Researcher: How does a small protein grip an exposed strand edge where greasy side chains sit among lysines and arginines? That is the problem at this site on a LytTR-family two-component transcriptional regulator from Bacteroidota.

Target sequence: MTVLKIGVVEDELVIARTILNSLEELGYSHCGPAINYTEAVDMLDNDKPDLVLLDIQLAGRKDGFDVAEKINETYKIPFIFLTANSDFETIGRAKLVKPHAYIVKPFTKEELYAAIEIAFNNFTAHRSHTKPEKGASHQGRNFMFVKDGYVFRKIFFDELLYLESEANYVLLHLKSLKKIMVRSTINDFMEHLDPDRFVRIHRRFSVNVHFIEDIFPDEVSLQGHRLPIGKSFRDGLFNVLGIKHS

Starting minibinder: GKPKEYIYGRFPFTYIEDGQEFEVILFVEFDASLSKEEIKEMAKADLRAVRKLFGVPTPEEIEEIAQNFVNQ

Modeller: The structures are computed, and every effect on binding is a judgement from a model's assessment of the interface, not a measurement. The binder has 72 residues, so higher numbers always mean the target.

Initially, the binder's second strand pairs with the backbone of target Leu177, Lys179 and Met181. Its first helix covers target Tyr169 and Met181, while its first strand reaches Lys147 and Asp148. Each variant is built on the running best and compared with it.

Researcher: What does Glu5→Tyr + Asp46→Trp do?

Modeller: It is predicted to be very harmful, leaving no reliable binding arrangement. Helix residue Asp46 originally hydrogen-bonds to target Tyr169 and forms a salt bridge with Arg183. Loop residue Glu5 has no lasting contact, so replacing the small acid at 46 with a bulky ring is the likelier cause.

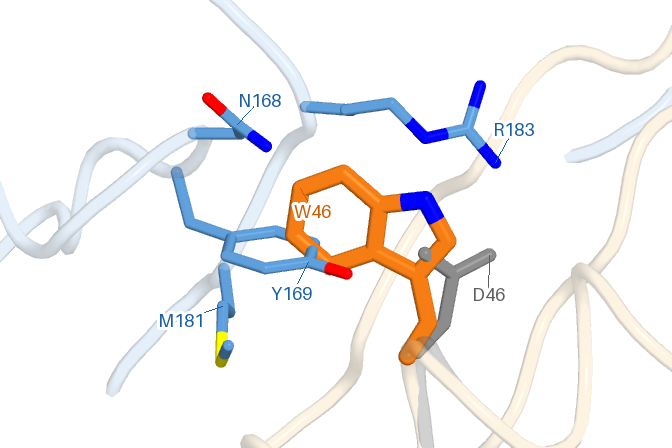
Asp46→Trp on the earlier pose near Tyr169 and Arg183, with the old side chain gray, the new orange and target residues blue. Here and below, any dashes link polar atoms that lie close in one sampled model; the text follows the consensus of the predictions, so the two can differ.

Researcher: And Gly1→Thr + Ile25→Glu + Asp46→Ser?

Modeller: The modelled interaction gets weaker. Ser46 hydrogen-bonds to target Tyr169 and Arg183 but cannot supply the salt bridge. Glu25 keeps the strand pairing, and position 1 stays uninvolved. The missing charge at 46 may be responsible, though Glu25 could contribute.

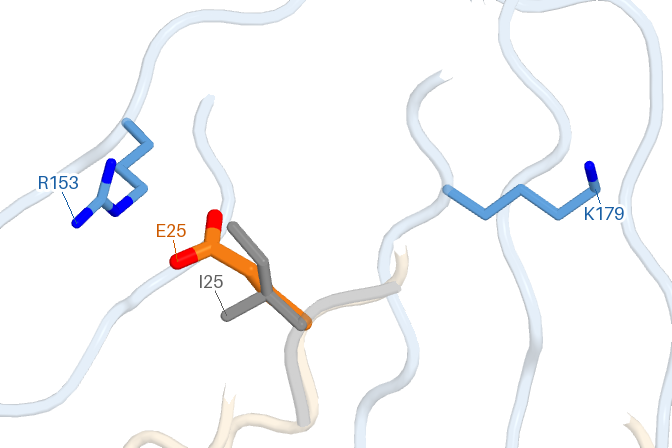
Ile25→Glu beside target Arg153 and Lys179.

Researcher: What about Glu17→Asp + Leu26→Val + Asp46→Tyr?

Modeller: This is predicted to be severely harmful, and the binder cannot be placed with confidence. Glu17 only grazes target Lys179 beforehand, whereas Leu26 rests on Met181 and Asp46 pairs with Arg183. Losing that acid is again a suspect, alongside shortening the leucine.

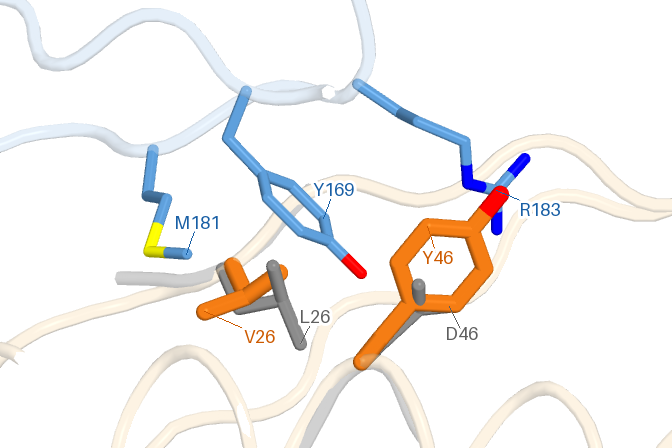
Asp46→Tyr + Leu26→Val on the earlier pose, with target Tyr169, Met181 and Arg183.

Researcher: How does Arg10→Met + Ile25→Val fare?

Modeller: It is predicted to be harmless, without displacing the start. On the first strand, Met10 gives up a salt bridge to target Asp148 but still touches it, and escapes repulsion from Arg153. Those effects may cancel. Val25 preserves the backbone bonds.

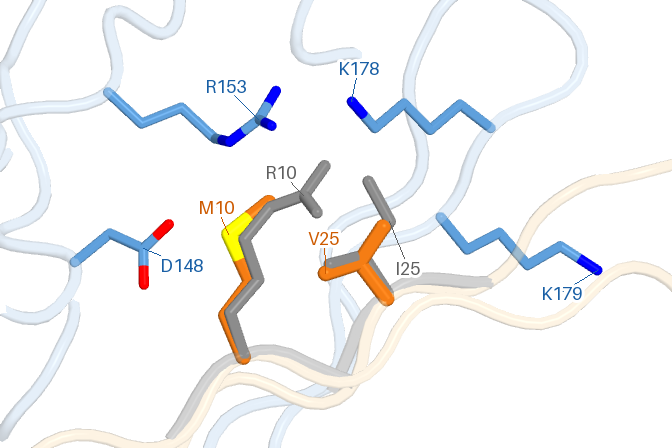
Arg10→Met + Ile25→Val near target Asp148, Arg153 and Lys179.

Researcher: And Val24→Lys + Ile25→Tyr?

Modeller: The modelled interaction gets much weaker, with no dependable complex. In the running best, Val24 lies against target Lys179, so lysine there could bring like charges together beside the strand pairing. Tyrosine's bulk at 25 might also interfere.

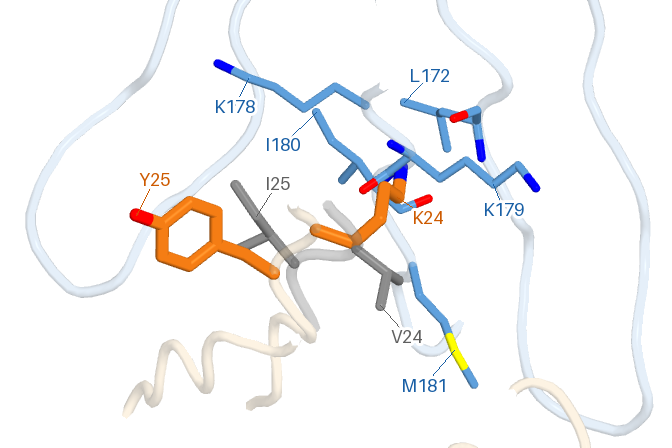
Val24→Lys + Ile25→Tyr on the earlier pose, along target Lys178 to Met181.

Researcher: What happens with Phe27→Leu + Phe30→Tyr + Ala49→Met?

Modeller: The combination is predicted to be helpful and becomes the running best. On the helix, Met49 keeps alanine's contact with target Tyr169 and also reaches Met181, plausibly filling hydrophobic space. Leu27 leaves Lys147 but retains Asp148, Ile180 and the backbone bond to Met181. Position 30 still only brushes Arg183. No single mutation can be credited.

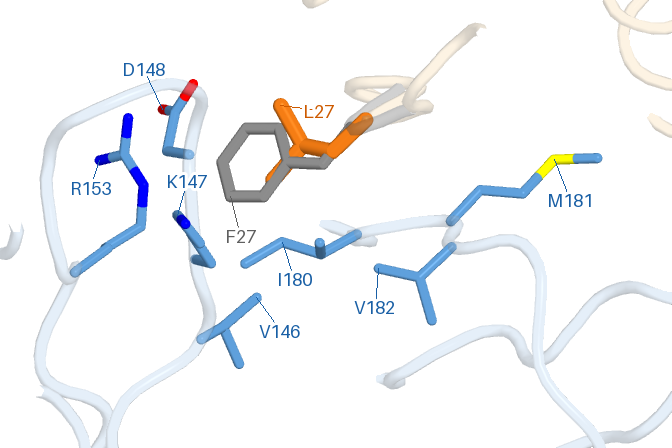
Phe27→Leu among target Lys147, Asp148 and Ile180.

Researcher: What of Lys2→Leu + Glu17→Arg?

Modeller: The modelled interaction is about unchanged, and neither mutation is kept. Position 2 remains marginal. Arg17 loses the salt bridge that Glu17 now makes with target Lys179, suggesting that this pairing is dispensable.

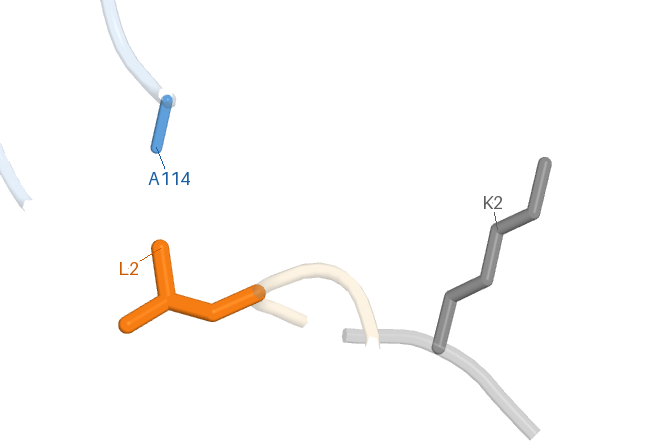
Lys2→Leu near target Ala114.

Researcher: And Pro3→Thr + Tyr8→Ser?

Modeller: These are predicted to be harmless, but are not carried forward. Tyr8 touches target Lys147, Gly149 and Tyr150; serine keeps only Gly149, hydrogen-bonding to its backbone. A new salt bridge from binder Glu29 to Lys147 may compensate. Thr3 merely skims His126.

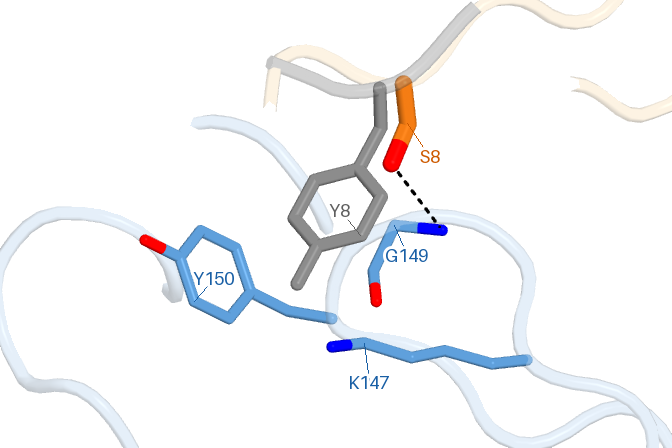
Tyr8→Ser beside target Lys147, Gly149 and Tyr150.

Researcher: How about Phe22→Val + Ile25→Thr?

Modeller: The modelled interaction gets stronger, making this the running best. Val22 keeps the contact with target Leu177 and adds Lys179, while Thr25 retains the backbone bonds to Lys179 and Met181. Both new residues are beta-branched and suit a strand, although isoleucine does too, and their contributions cannot be separated.

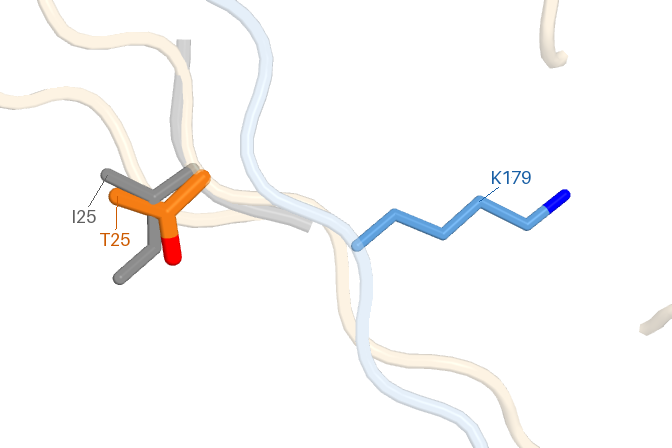
Ile25→Thr beside target Lys179.

Researcher: What does Glu21→Val + Leu26→Trp give?

Modeller: A much weaker modelled interaction. Position 21 hardly meets target Leu177 either way. Trp26 still touches Met181, but binder Met49 loses that contact and Val28 comes off Arg183. The large ring probably crowds its neighbours.

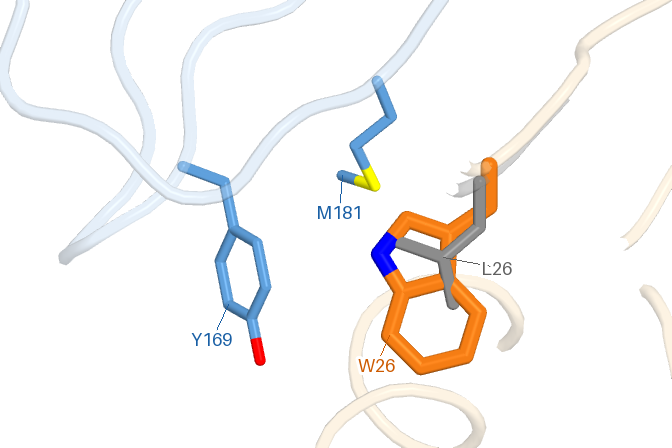
Leu26→Trp near target Tyr169 and Met181.

Researcher: And Tyr30→Ser + Asp46→Pro + Leu53→Tyr?

Modeller: Together they are predicted to be very harmful, and no credible placement emerges. Proline removes the acid facing target Arg183 and may distort the helix. Tyrosine may fit poorly where Leu53 meets Glu166 and Met181, while Tyr30 has little contact to lose.

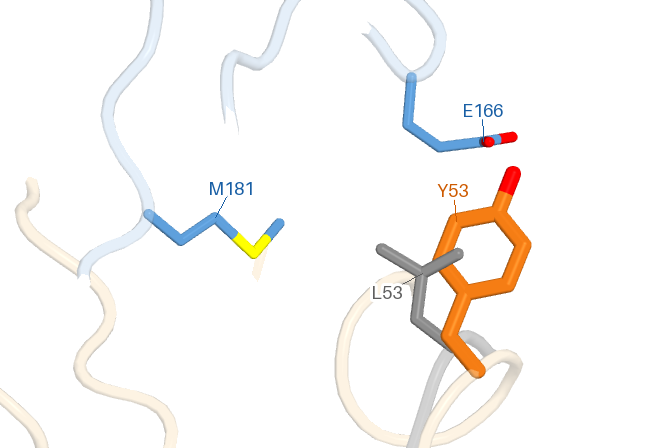
Leu53→Tyr on the earlier pose, with target Glu166 and Met181.

Researcher: What about Glu5→Tyr + Asp46→Phe?

Modeller: The modelled interaction gets far weaker, and the binder's position becomes uncertain. Phenylalanine can reproduce neither aspartate's hydrogen bond to target Tyr169 nor its salt bridge to Arg183; Glu5 has no regular partner. Every aromatic tried at 46 fares this way, though always alongside other mutations.

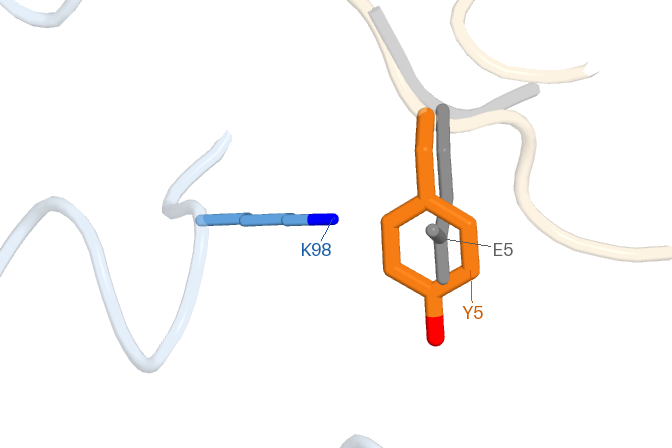
Glu5→Tyr on the earlier pose, with target Lys98.

Researcher: And Leu27→Phe + Tyr30→Leu?

Modeller: That is predicted to be harmful. Phe27 touches more of the target, adding Val146, Lys147 and Val182, while position 30 stays marginal. However, binder Val28 and Glu29 lose their hold on Arg183, and Glu23 comes off Lys178. Extra local contact seems to cost fit along the strand.

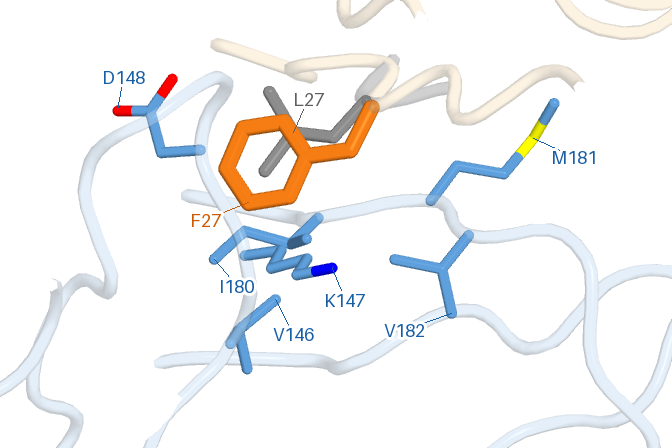
Leu27→Phe among target Val146, Lys147, Asp148, Ile180 and Val182.

Researcher: How does Glu29→Pro + Met42→Leu compare?

Modeller: The modelled interaction gets weaker, for reasons the contacts leave unclear. Pro29 keeps the backbone bond to target Arg183, and helix position 42 stays off the interface. Proline might strain the strand.

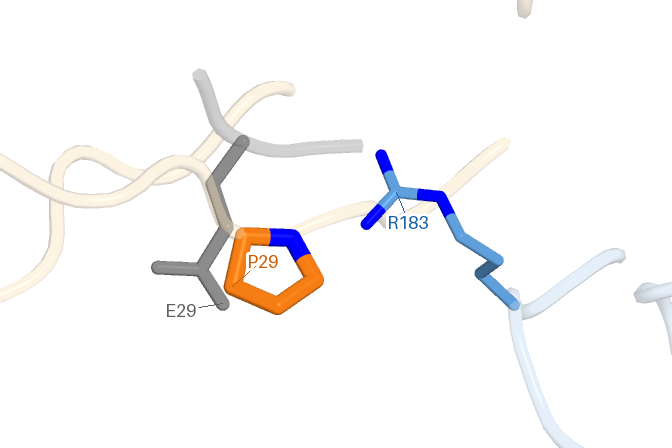
Glu29→Pro beside target Arg183.

Researcher: What about Leu26→Trp + Gln72→Phe?

Modeller: The pair is predicted to be strongly harmful. Trp26 reaches target Tyr169 as well as Met181, but binder Val28 and Glu29 lose their Arg183 contacts. Position 72 engages nothing consistently. Both Trp26 variants fare alike with different accompanying mutations, which points to the tryptophan.

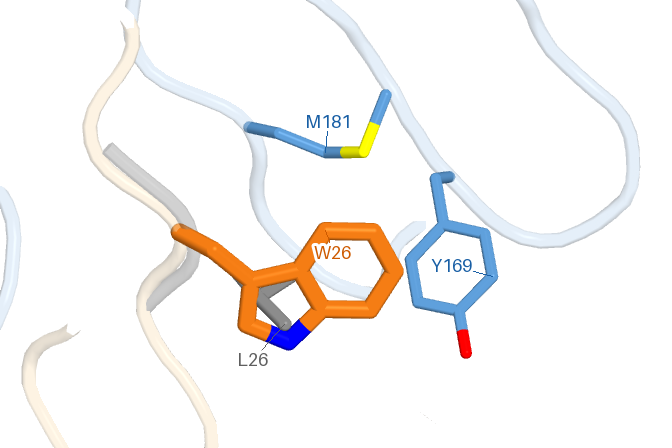
Leu26→Trp with target Tyr169 and Met181.

Researcher: And Gly1→Ser + Glu21→Asp + Glu23→Asp?

Modeller: They are predicted to be harmless, and the running best stands. Asp23 no longer leans on target Lys178, but keeps the bonds to Leu177 and Lys179, which use only backbone atoms. Positions 1 and 21 make little or no contact.

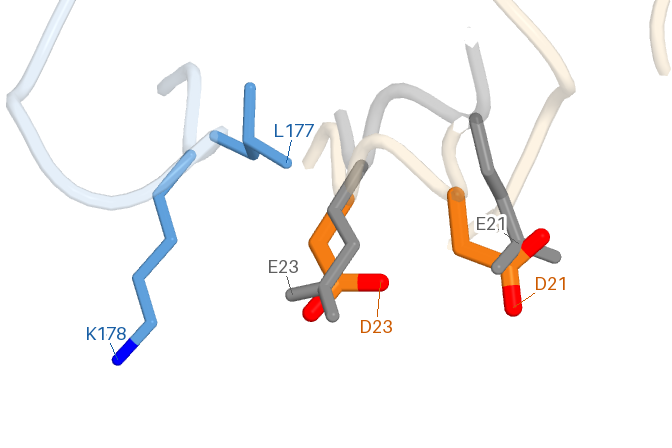
Glu21→Asp + Glu23→Asp near target Leu177 and Lys178.

Researcher: What does Pro3→Tyr + Asp18→Asn do?

Modeller: It is predicted to be helpful, and both mutations are kept. Neither loop position makes a persistent target contact, before or after. A salt bridge appears between binder Lys52 and target Glu166, but any link is indirect, and the contacts do not settle the cause.

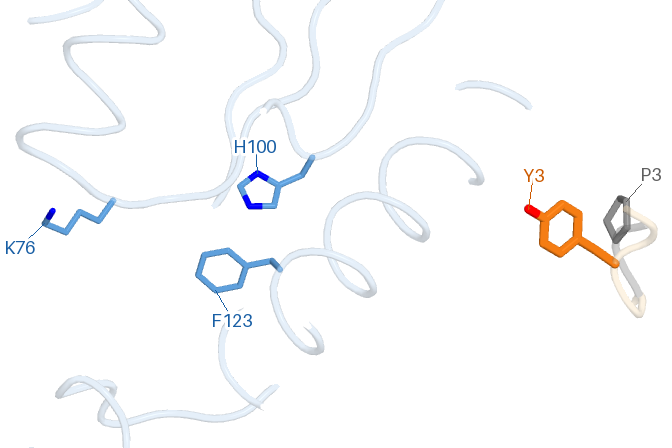
Pro3→Tyr with target Lys76, His100 and Phe123.

Researcher: Which design ranks highest overall?

Modeller: That one, with this sequence: GKYKEYIYGRFPFTYIENGQEVEVTLLVEYDASLSKEEIKEMAKADLRMVRKLFGVPTPEEIEEIAQNFVNQ

It carries Pro3→Tyr + Asp18→Asn + Phe22→Val + Ile25→Thr + Phe27→Leu + Phe30→Tyr + Ala49→Met, and its modelled interaction is much stronger than the start's, with a confidently predicted interface.

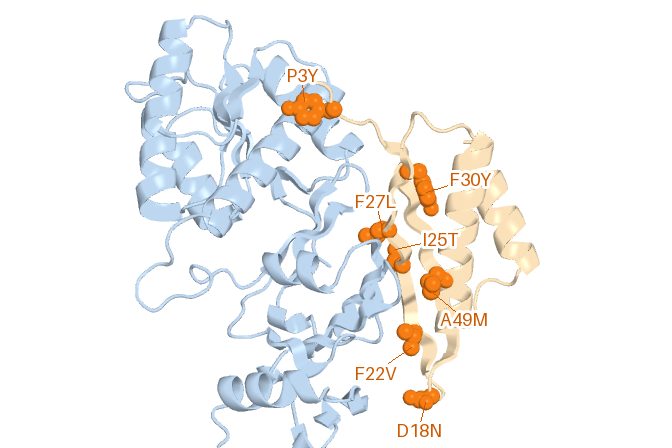
The final complex, with the target pale blue, the binder pale orange and side chains that differ from the start as orange spheres.

Researcher: So what does this target want from a binder?

Modeller: The predictions favor a strand paired through binder positions 23, 25 and 27 with target Leu177, Lys179 and Met181. Its side chains are best kept modest: valine at 22 and 24, threonine at 25, and leucine at 26 and 27, with positions 28 and 29 staying against Arg183.

On the helix, they favor aspartate at 46 for target Tyr169 and Arg183, and hydrophobic Met49, Val50 and Leu53 around Met181. Positions 8, 10 and 17 appear more forgiving.

Bearing in mind that the mutations come in groups, the predictions argue against aromatics or loss of the acid at 46, tryptophan at 26, lysine at 24 with tyrosine at 25, and proline in the contacting strand or helix.